# Mutations in a nanobody directed against a tail protein

The target was a tail protein, or possibly one domain of it: MSNETDNVITLETPIKRGEQLINSVTLMKPNAGTLRGLSLASVANADVDALIKVLPRITSPSLTEQEVGALDLVDMVALAGKVVGFLSPASAQ

The starting nanobody, numbered sequentially along its chain, was: QVQLVESGGGLVQAGGSLRLSCAASGSLSNVLAYGWYRQAPGKQRELVAAIFRSGSTLYADSVKGRFTISRDNAKNTVYLQMNSLKPGDTAVYYCNLYKWEDGEWKSYWGQGTQVTVSS

The two are predicted to dock like this:
């Protein structure tokens, strides 16, 4: 089922928004406009400051930078993997 | 085809230091991150430190300022320097490697090394 081409990440620690819980996020493949103002190399190498800026642009529901910065560590690693996979799919090398 | 071998665990007094090592071997292309997890009796395994390909690091709040993750790419080895150890740091520590393989992200785990901090 949910194989590694699946763009949905189930969060180990759901994000609270008032009374709403965000249990999962869908990642969208970025385009050149999505990366405007960011270093492609920093994002492709999973620089945390770069990830905090890019993830709001490519998550559905759209996360804030504050929410990304407060993610559980395991969830940040999982999201980083998806982002890197979009930018270097054949090699992630 | 990845092997991780942890070392450096042991018994130490509170306030002391230990340095854990994790030697990685096998197919090490496309590694995104190394991590150190720990699991205390009766608790879930938790990620305490990670180092990404970029060199960026993440730490659990409970270890910030006391633990430092680092790596030596020439030796394919990742380290966890643990200072100011507390009895609450007692756990089995596991090295984790997260890499792209065969169209997916895969985790590889070591066997774990025991750290026991006495008062």

All structures and effects on binding were computed, and none was tested by experiment.

## The CDR3 and neighbouring loops

With Y98K, in the first round, the predicted affinity for the target rose. The lysine in CDR3 lay against the target's helical V77, as the tyrosine had, probably using the hydrocarbon part of its side chain. Elsewhere, binder S54 gained a hydrogen bond to the backbone of target D47 and binder W100 reached target G85, while binder L32 lost touch with target A80. The benefit may have come from this resettling. The variant became the parent, the design on which further mutations were made.

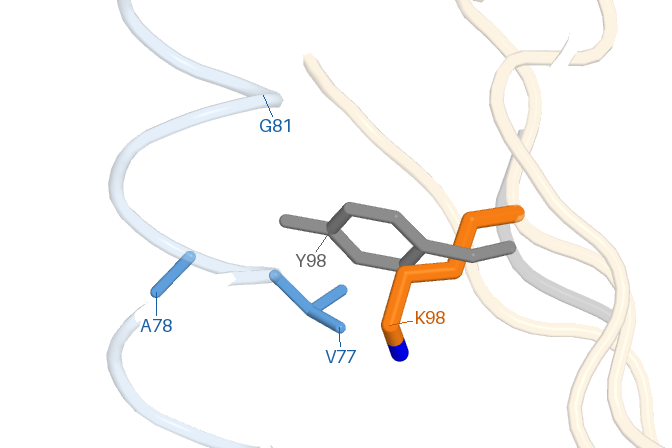
Y98K beside target V77, A78 and G81, with the old side chain in gray, the new one in orange and target residues in blue. Each close-up shows one of several predicted models, with close polar atoms joined by dashes; the description keeps to bonds found in a majority of the models.

The computed outcome of S56W+G103A, in round 2, was a severely destabilized complex with no reliable binding geometry. In the parent, S56 of CDR2 had nestled against target D47 and V48, hydrogen bonding to the former and to the backbone of the latter. G103 of CDR3 had only grazed target A90. Tryptophan probably could not fit the serine's place, but the two effects were not separated, and both mutations were dropped.

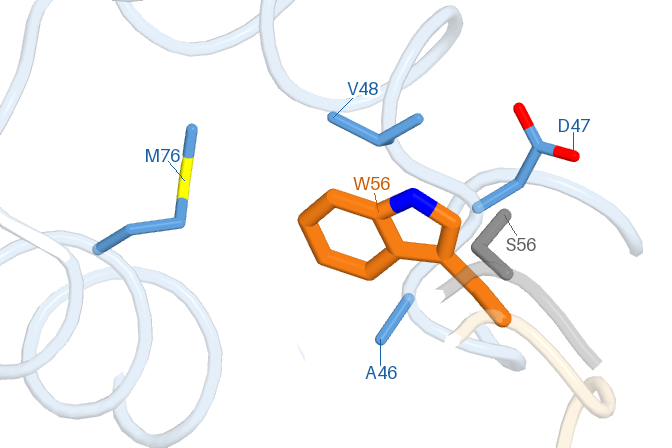
S56W near target A46, D47, V48 and M76.

With N30M+D102G included in round 3, the binder was expected to outbind the parent. In CDR1, N30 had rested on target A92, whereas methionine met P89, a suitably nonpolar partner. In CDR3, D102 had made no lasting contact, but glycine formed a main-chain hydrogen bond with the backbone of target A92, perhaps through its greater flexibility. Neither could be credited alone, and both were carried into the new parent.

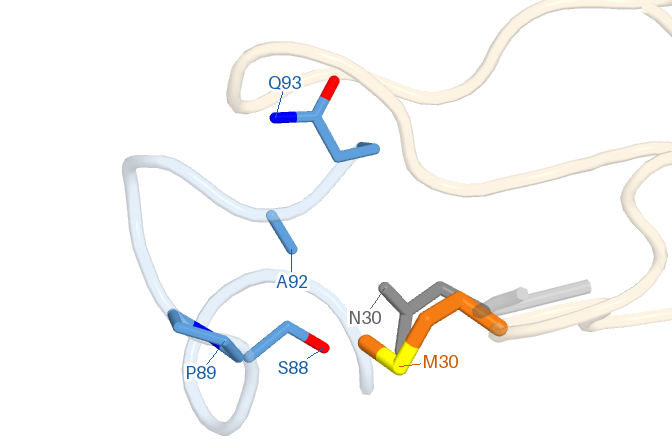
N30M near target S88, P89, A92 and Q93.

According to the model, W100D+G103V in round 4 likely diminished binding greatly, leaving no dependable arrangement of the chains. Binder W100 had covered target G85, S88 and A92 and hydrogen bonded to the backbone of P89, while binder G103 now shared a backbone hydrogen bond with target A90. Aspartate would remove the broad ring, and valine could restrict the loop's turn. Either might have been responsible, and the parent was retained.

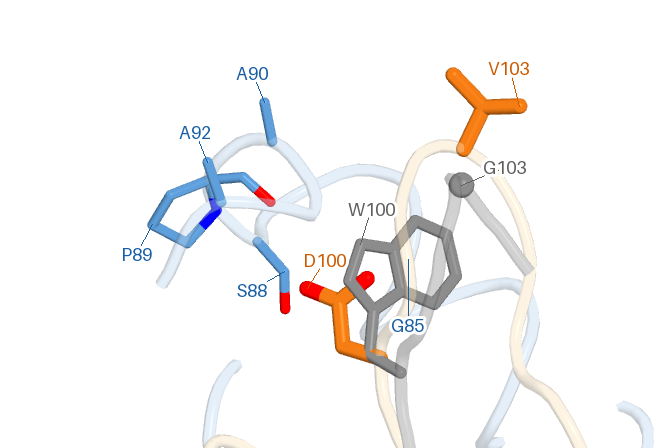
W100D+G103V near target G85, S88, P89, A90 and A92.

## CDR1 and CDR2

Round 5 evaluated L32D+S54K, and the prediction was strongly unfavorable, with no trustworthy placement of the binder. L32 of CDR1 had made a hydrophobic contact with target V84. S54 of CDR2 had sat against target N45 and D47, hydrogen bonding to the backbones of N45 and A46. A charge beside valine and a long side chain in the serine's close setting were both plausible causes. The pair was discarded.

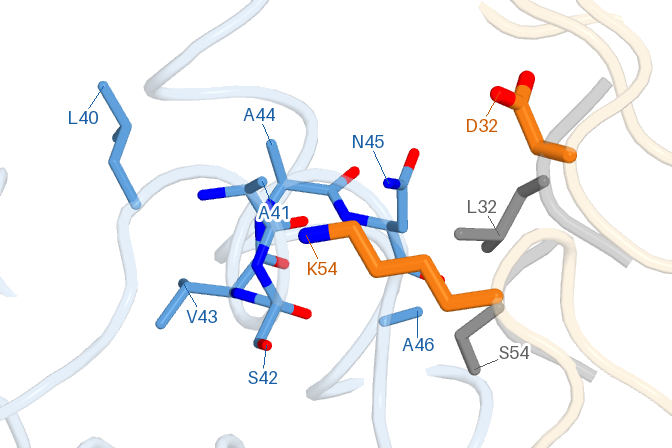
L32D+S54K, laid onto the parent's pose, with target residues L40 through A46.

With S56I alone, in round 6, the predicted affinity fell sharply and the binder could not be positioned with confidence. Isoleucine lacks the hydroxyl that serine could offer beside target D47 and the V48 backbone, and it is bulkier. Together with the earlier tryptophan variant, this suggested that the site needed a small polar residue, despite the nearby valine. Serine stayed.

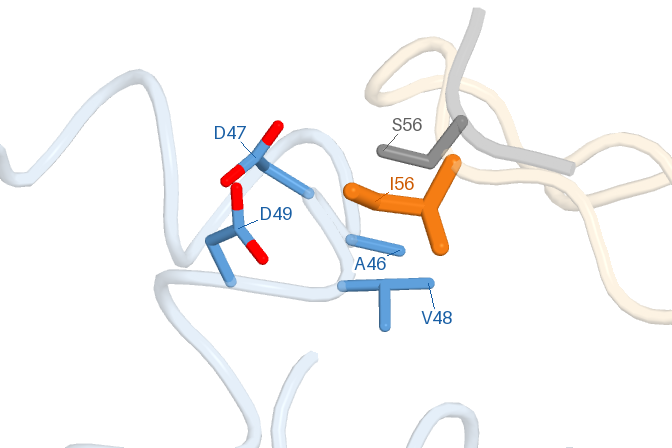
S56I, laid onto the parent's pose, near target A46, D47, V48 and D49.

The modelled outcome of S29N, in round 7, was an essentially unchanged complex. This CDR1 serine had only brushed the target's terminal Q93, and asparagine made no persistent contact. The position apparently lay too far out to matter, and the mutation was not kept.

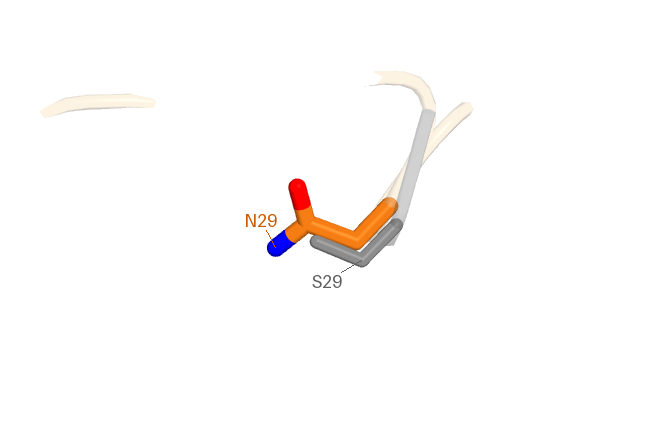
S29N, with no target residue close enough to be drawn.

With F52M in round 8, the binder was expected to track the parent closely. F52 of CDR2 had spanned a hydrophobic patch formed by target A46, V48, V77 and A80, of which methionine retained only A46. Binder R53 also lost its hydrogen bond to target N45, and binder S54 its bond to the A46 backbone. The contacts did not explain why these losses cost so little, although a flexible nonpolar chain may have been an adequate filler. The parent kept phenylalanine.

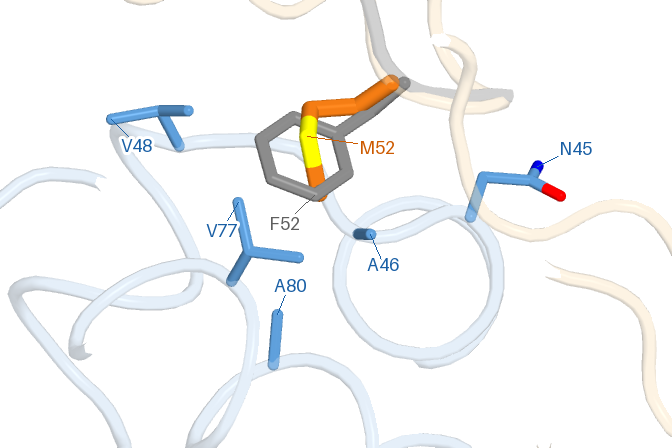
F52M near target N45, A46, V48, V77 and A80.

## Residues facing the target's helices

The model indicated that W105N, in round 9, likely weakened binding severely, and it yielded no credible bound structure. W105 of CDR3 had lain over target G81 and V84 and hydrogen bonded to the G81 backbone. A glycine leaves a helix surface open to a flat ring. Asparagine can also donate a hydrogen bond, but presumably lacked the reach and nonpolar area needed here. It was rejected.

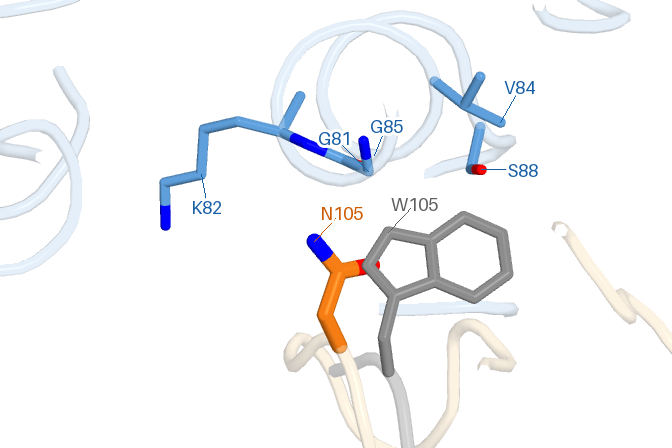
W105N near target G81, K82, V84, G85 and S88.

F52I was assessed in round 10, and the computed verdict was strongly unfavorable, with the binding mode left uncertain. Isoleucine is hydrophobic, like the phenylalanine that had covered target A46, V48, V77 and A80, but it branches close to the backbone. Since unbranched methionine had been tolerated, shape or reach seemed to matter as well as hydrophobicity. The parent was unchanged.

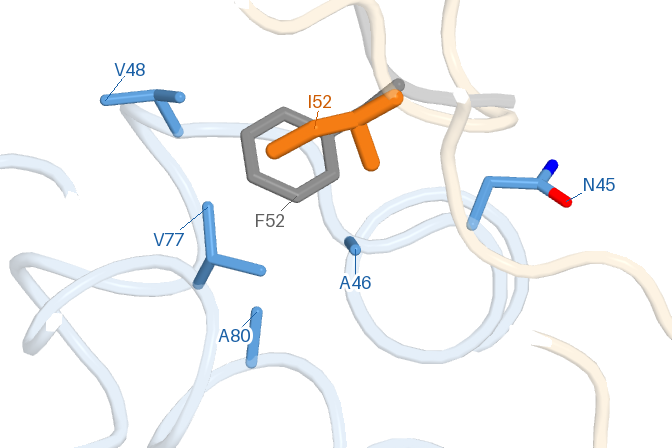
F52I near target N45, A46, V48, V77 and A80.

With L32N, in round 11, the modelled affinity dropped steeply and no well-defined complex emerged. An amide of similar size had replaced the leucine against target V84, so the loss of nonpolar character was the likely cause. This also suggested that L32D could have sufficed to spoil round 5, leaving the effect of S54K unknown. Leucine was retained.

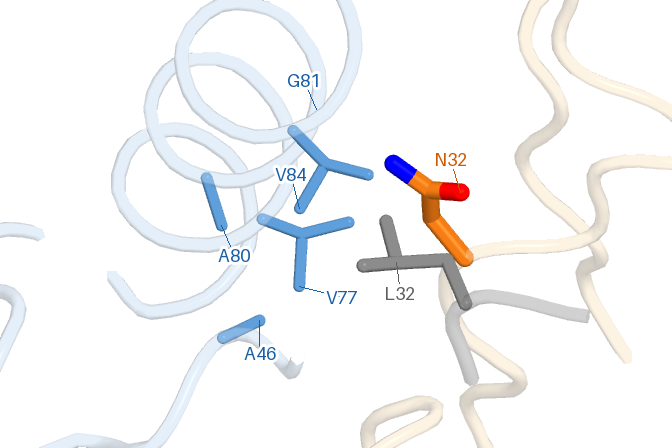
L32N near target A46, V77, A80, G81 and V84.

## The margins of the CDR1 and CDR2 contacts

The predicted outcome of R53Y, in round 12, was a greatly destabilized complex whose geometry was unreliable. R53 of CDR2 had run alongside target N45, hydrogen bonding to it and to the backbone of A44. A rigid tyrosine probably could not reproduce the fit of a long, flexible side chain rich in hydrogen-bond donors. The mutation was set aside.

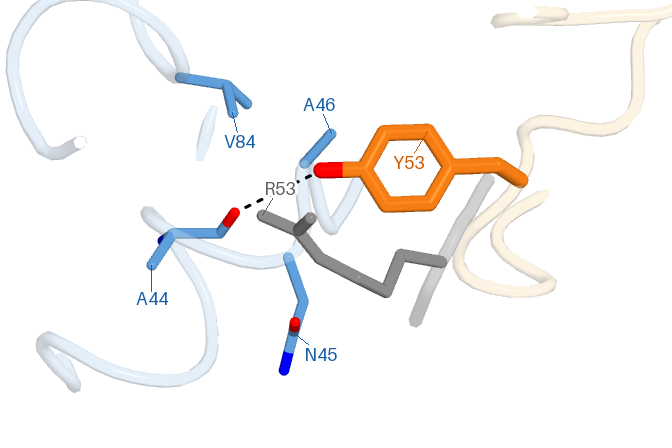
R53Y near target A44, N45, A46 and V84.

Carrying S29F in round 13, the binder was expected to perform much like the parent. The serine's glancing contact with target Q93 disappeared, and the ring found no steady partner. With both a polar and an aromatic replacement neutral, binder position 29 appeared to contribute little, and it remained serine.

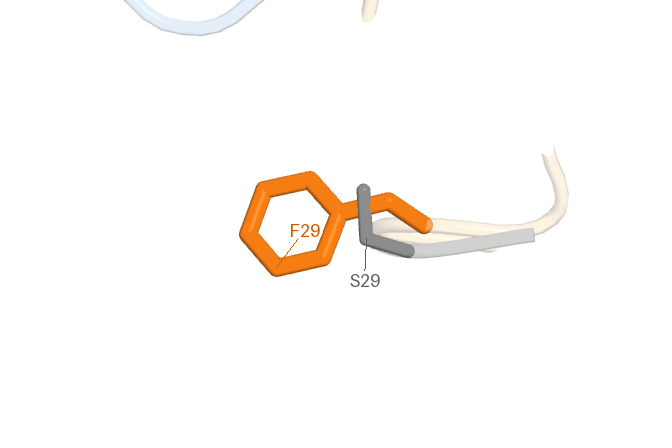
S29F, with no target residue near enough to be shown.

In the model, L58I in round 14 likely had no appreciable effect on binding. L58 of CDR2 had touched target V48, L73 and M76, whereas isoleucine kept only L73, and binder R53 lost its hydrogen bond to target N45. A nonpolar contact with L73 may have been enough here, in contrast to position 52, where isoleucine had been poorly tolerated. The parent stood.

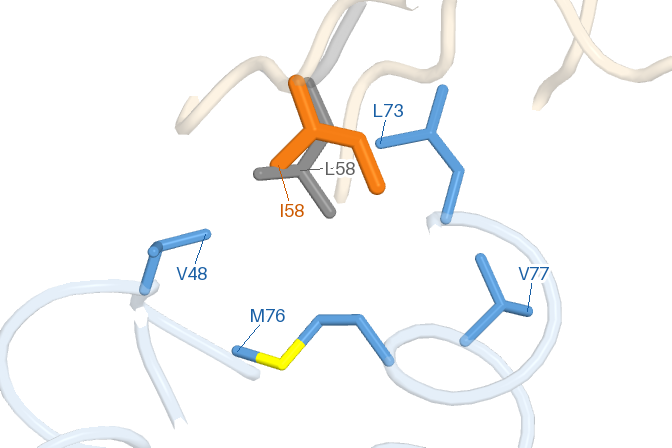
L58I near target V48, L73, M76 and V77.

## CDR3 and the target's C-terminus

W100K+W105N was evaluated in round 15, and the prediction was heavily unfavorable, without a convincing docked arrangement. The pair removed the binder's rings from target G81 and V84 and from G85, S88 and A92, along with their hydrogen bonds to the G81 and P89 backbones. Because W105N alone had been comparably damaging, the result said little about W100K. Neither was adopted.

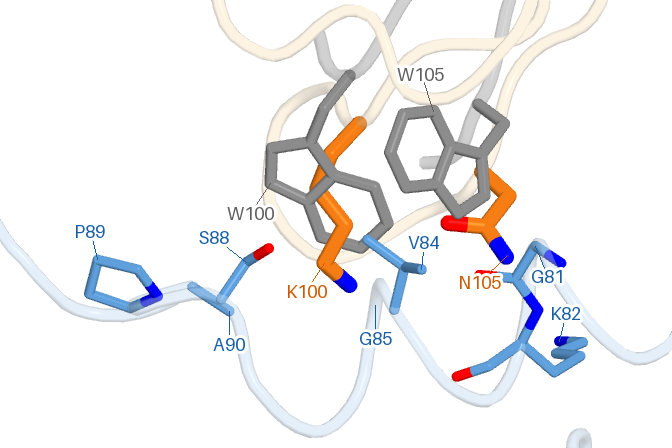
W100K+W105N near target G81, K82, V84, G85, S88, P89 and A90.

With K99N, in round 16, the predicted affinity increased. K99 of CDR3 had hydrogen bonded to the backbone of target Q93, while asparagine made no stable contact. Binder L32 gained a contact with target G81, and binder R53 lost its bond to the backbone of target A44. These changes did not clearly explain the improvement, though releasing the chain end may have let the binder settle against the helix. The mutation was kept.

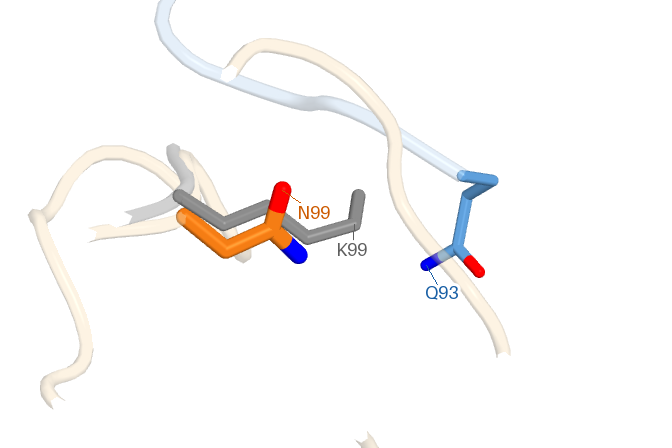
K99N near target Q93.

## The resulting interface

The best design carried N30M+Y98K+K99N+D102G. It was predicted to bind far better than the starting nanobody, with a confidently modelled interface, although M30 and G102 no longer showed steady target contacts.

Its sequence was: QVQLVESGGGLVQAGGSLRLSCAASGSLSMVLAYGWYRQAPGKQRELVAAIFRSGSTLYADSVKGRFTISRDNAKNTVYLQMNSLKPGDTAVYYCNLKNWEGGEWKSYWGQGTQVTVSS

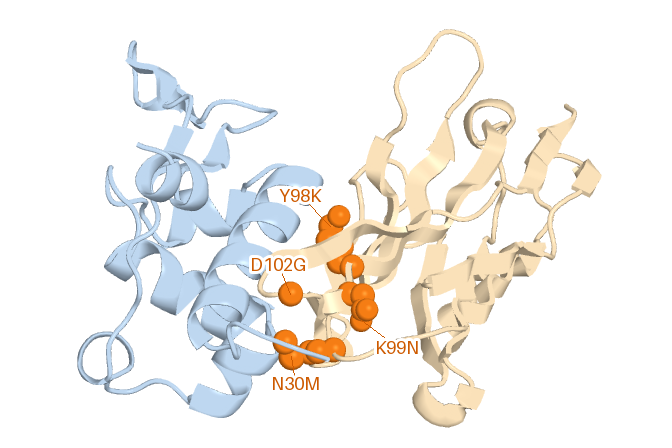
The final complex, with the target in pale blue, the binder in pale orange and side chains that differ from the start as orange spheres.

The predictions favored nonpolar cover for the target's helical surface. This came from binder L32 against target A80, G81 and V84, W105 over G81 and V84, and F52 on the patch around V48 and V77. Binder L58 and the unvaried framework residue L47 covered the area around target L73. Methionine was tolerated at binder position 52 and isoleucine at 58, while lysine was preferred to tyrosine at 98.

Along target N45 to V48, the predictions favored hydrogen-bonding side chains, with a long arginine at binder position 53 and small serines at 54 and 56. Binder W100 and G103 held the target's C-terminal loop through the backbones of P89 and A90. The preferences at 54, 100 and 103 remained tentative, since those positions were mutated only in pairs. Contacts with target Q93 appeared dispensable.

The changes to avoid in the binder, on these predictions, were polar residues at 32, a small polar replacement for W105, isoleucine at 52, tyrosine at 53 and bulky hydrophobic residues at 56.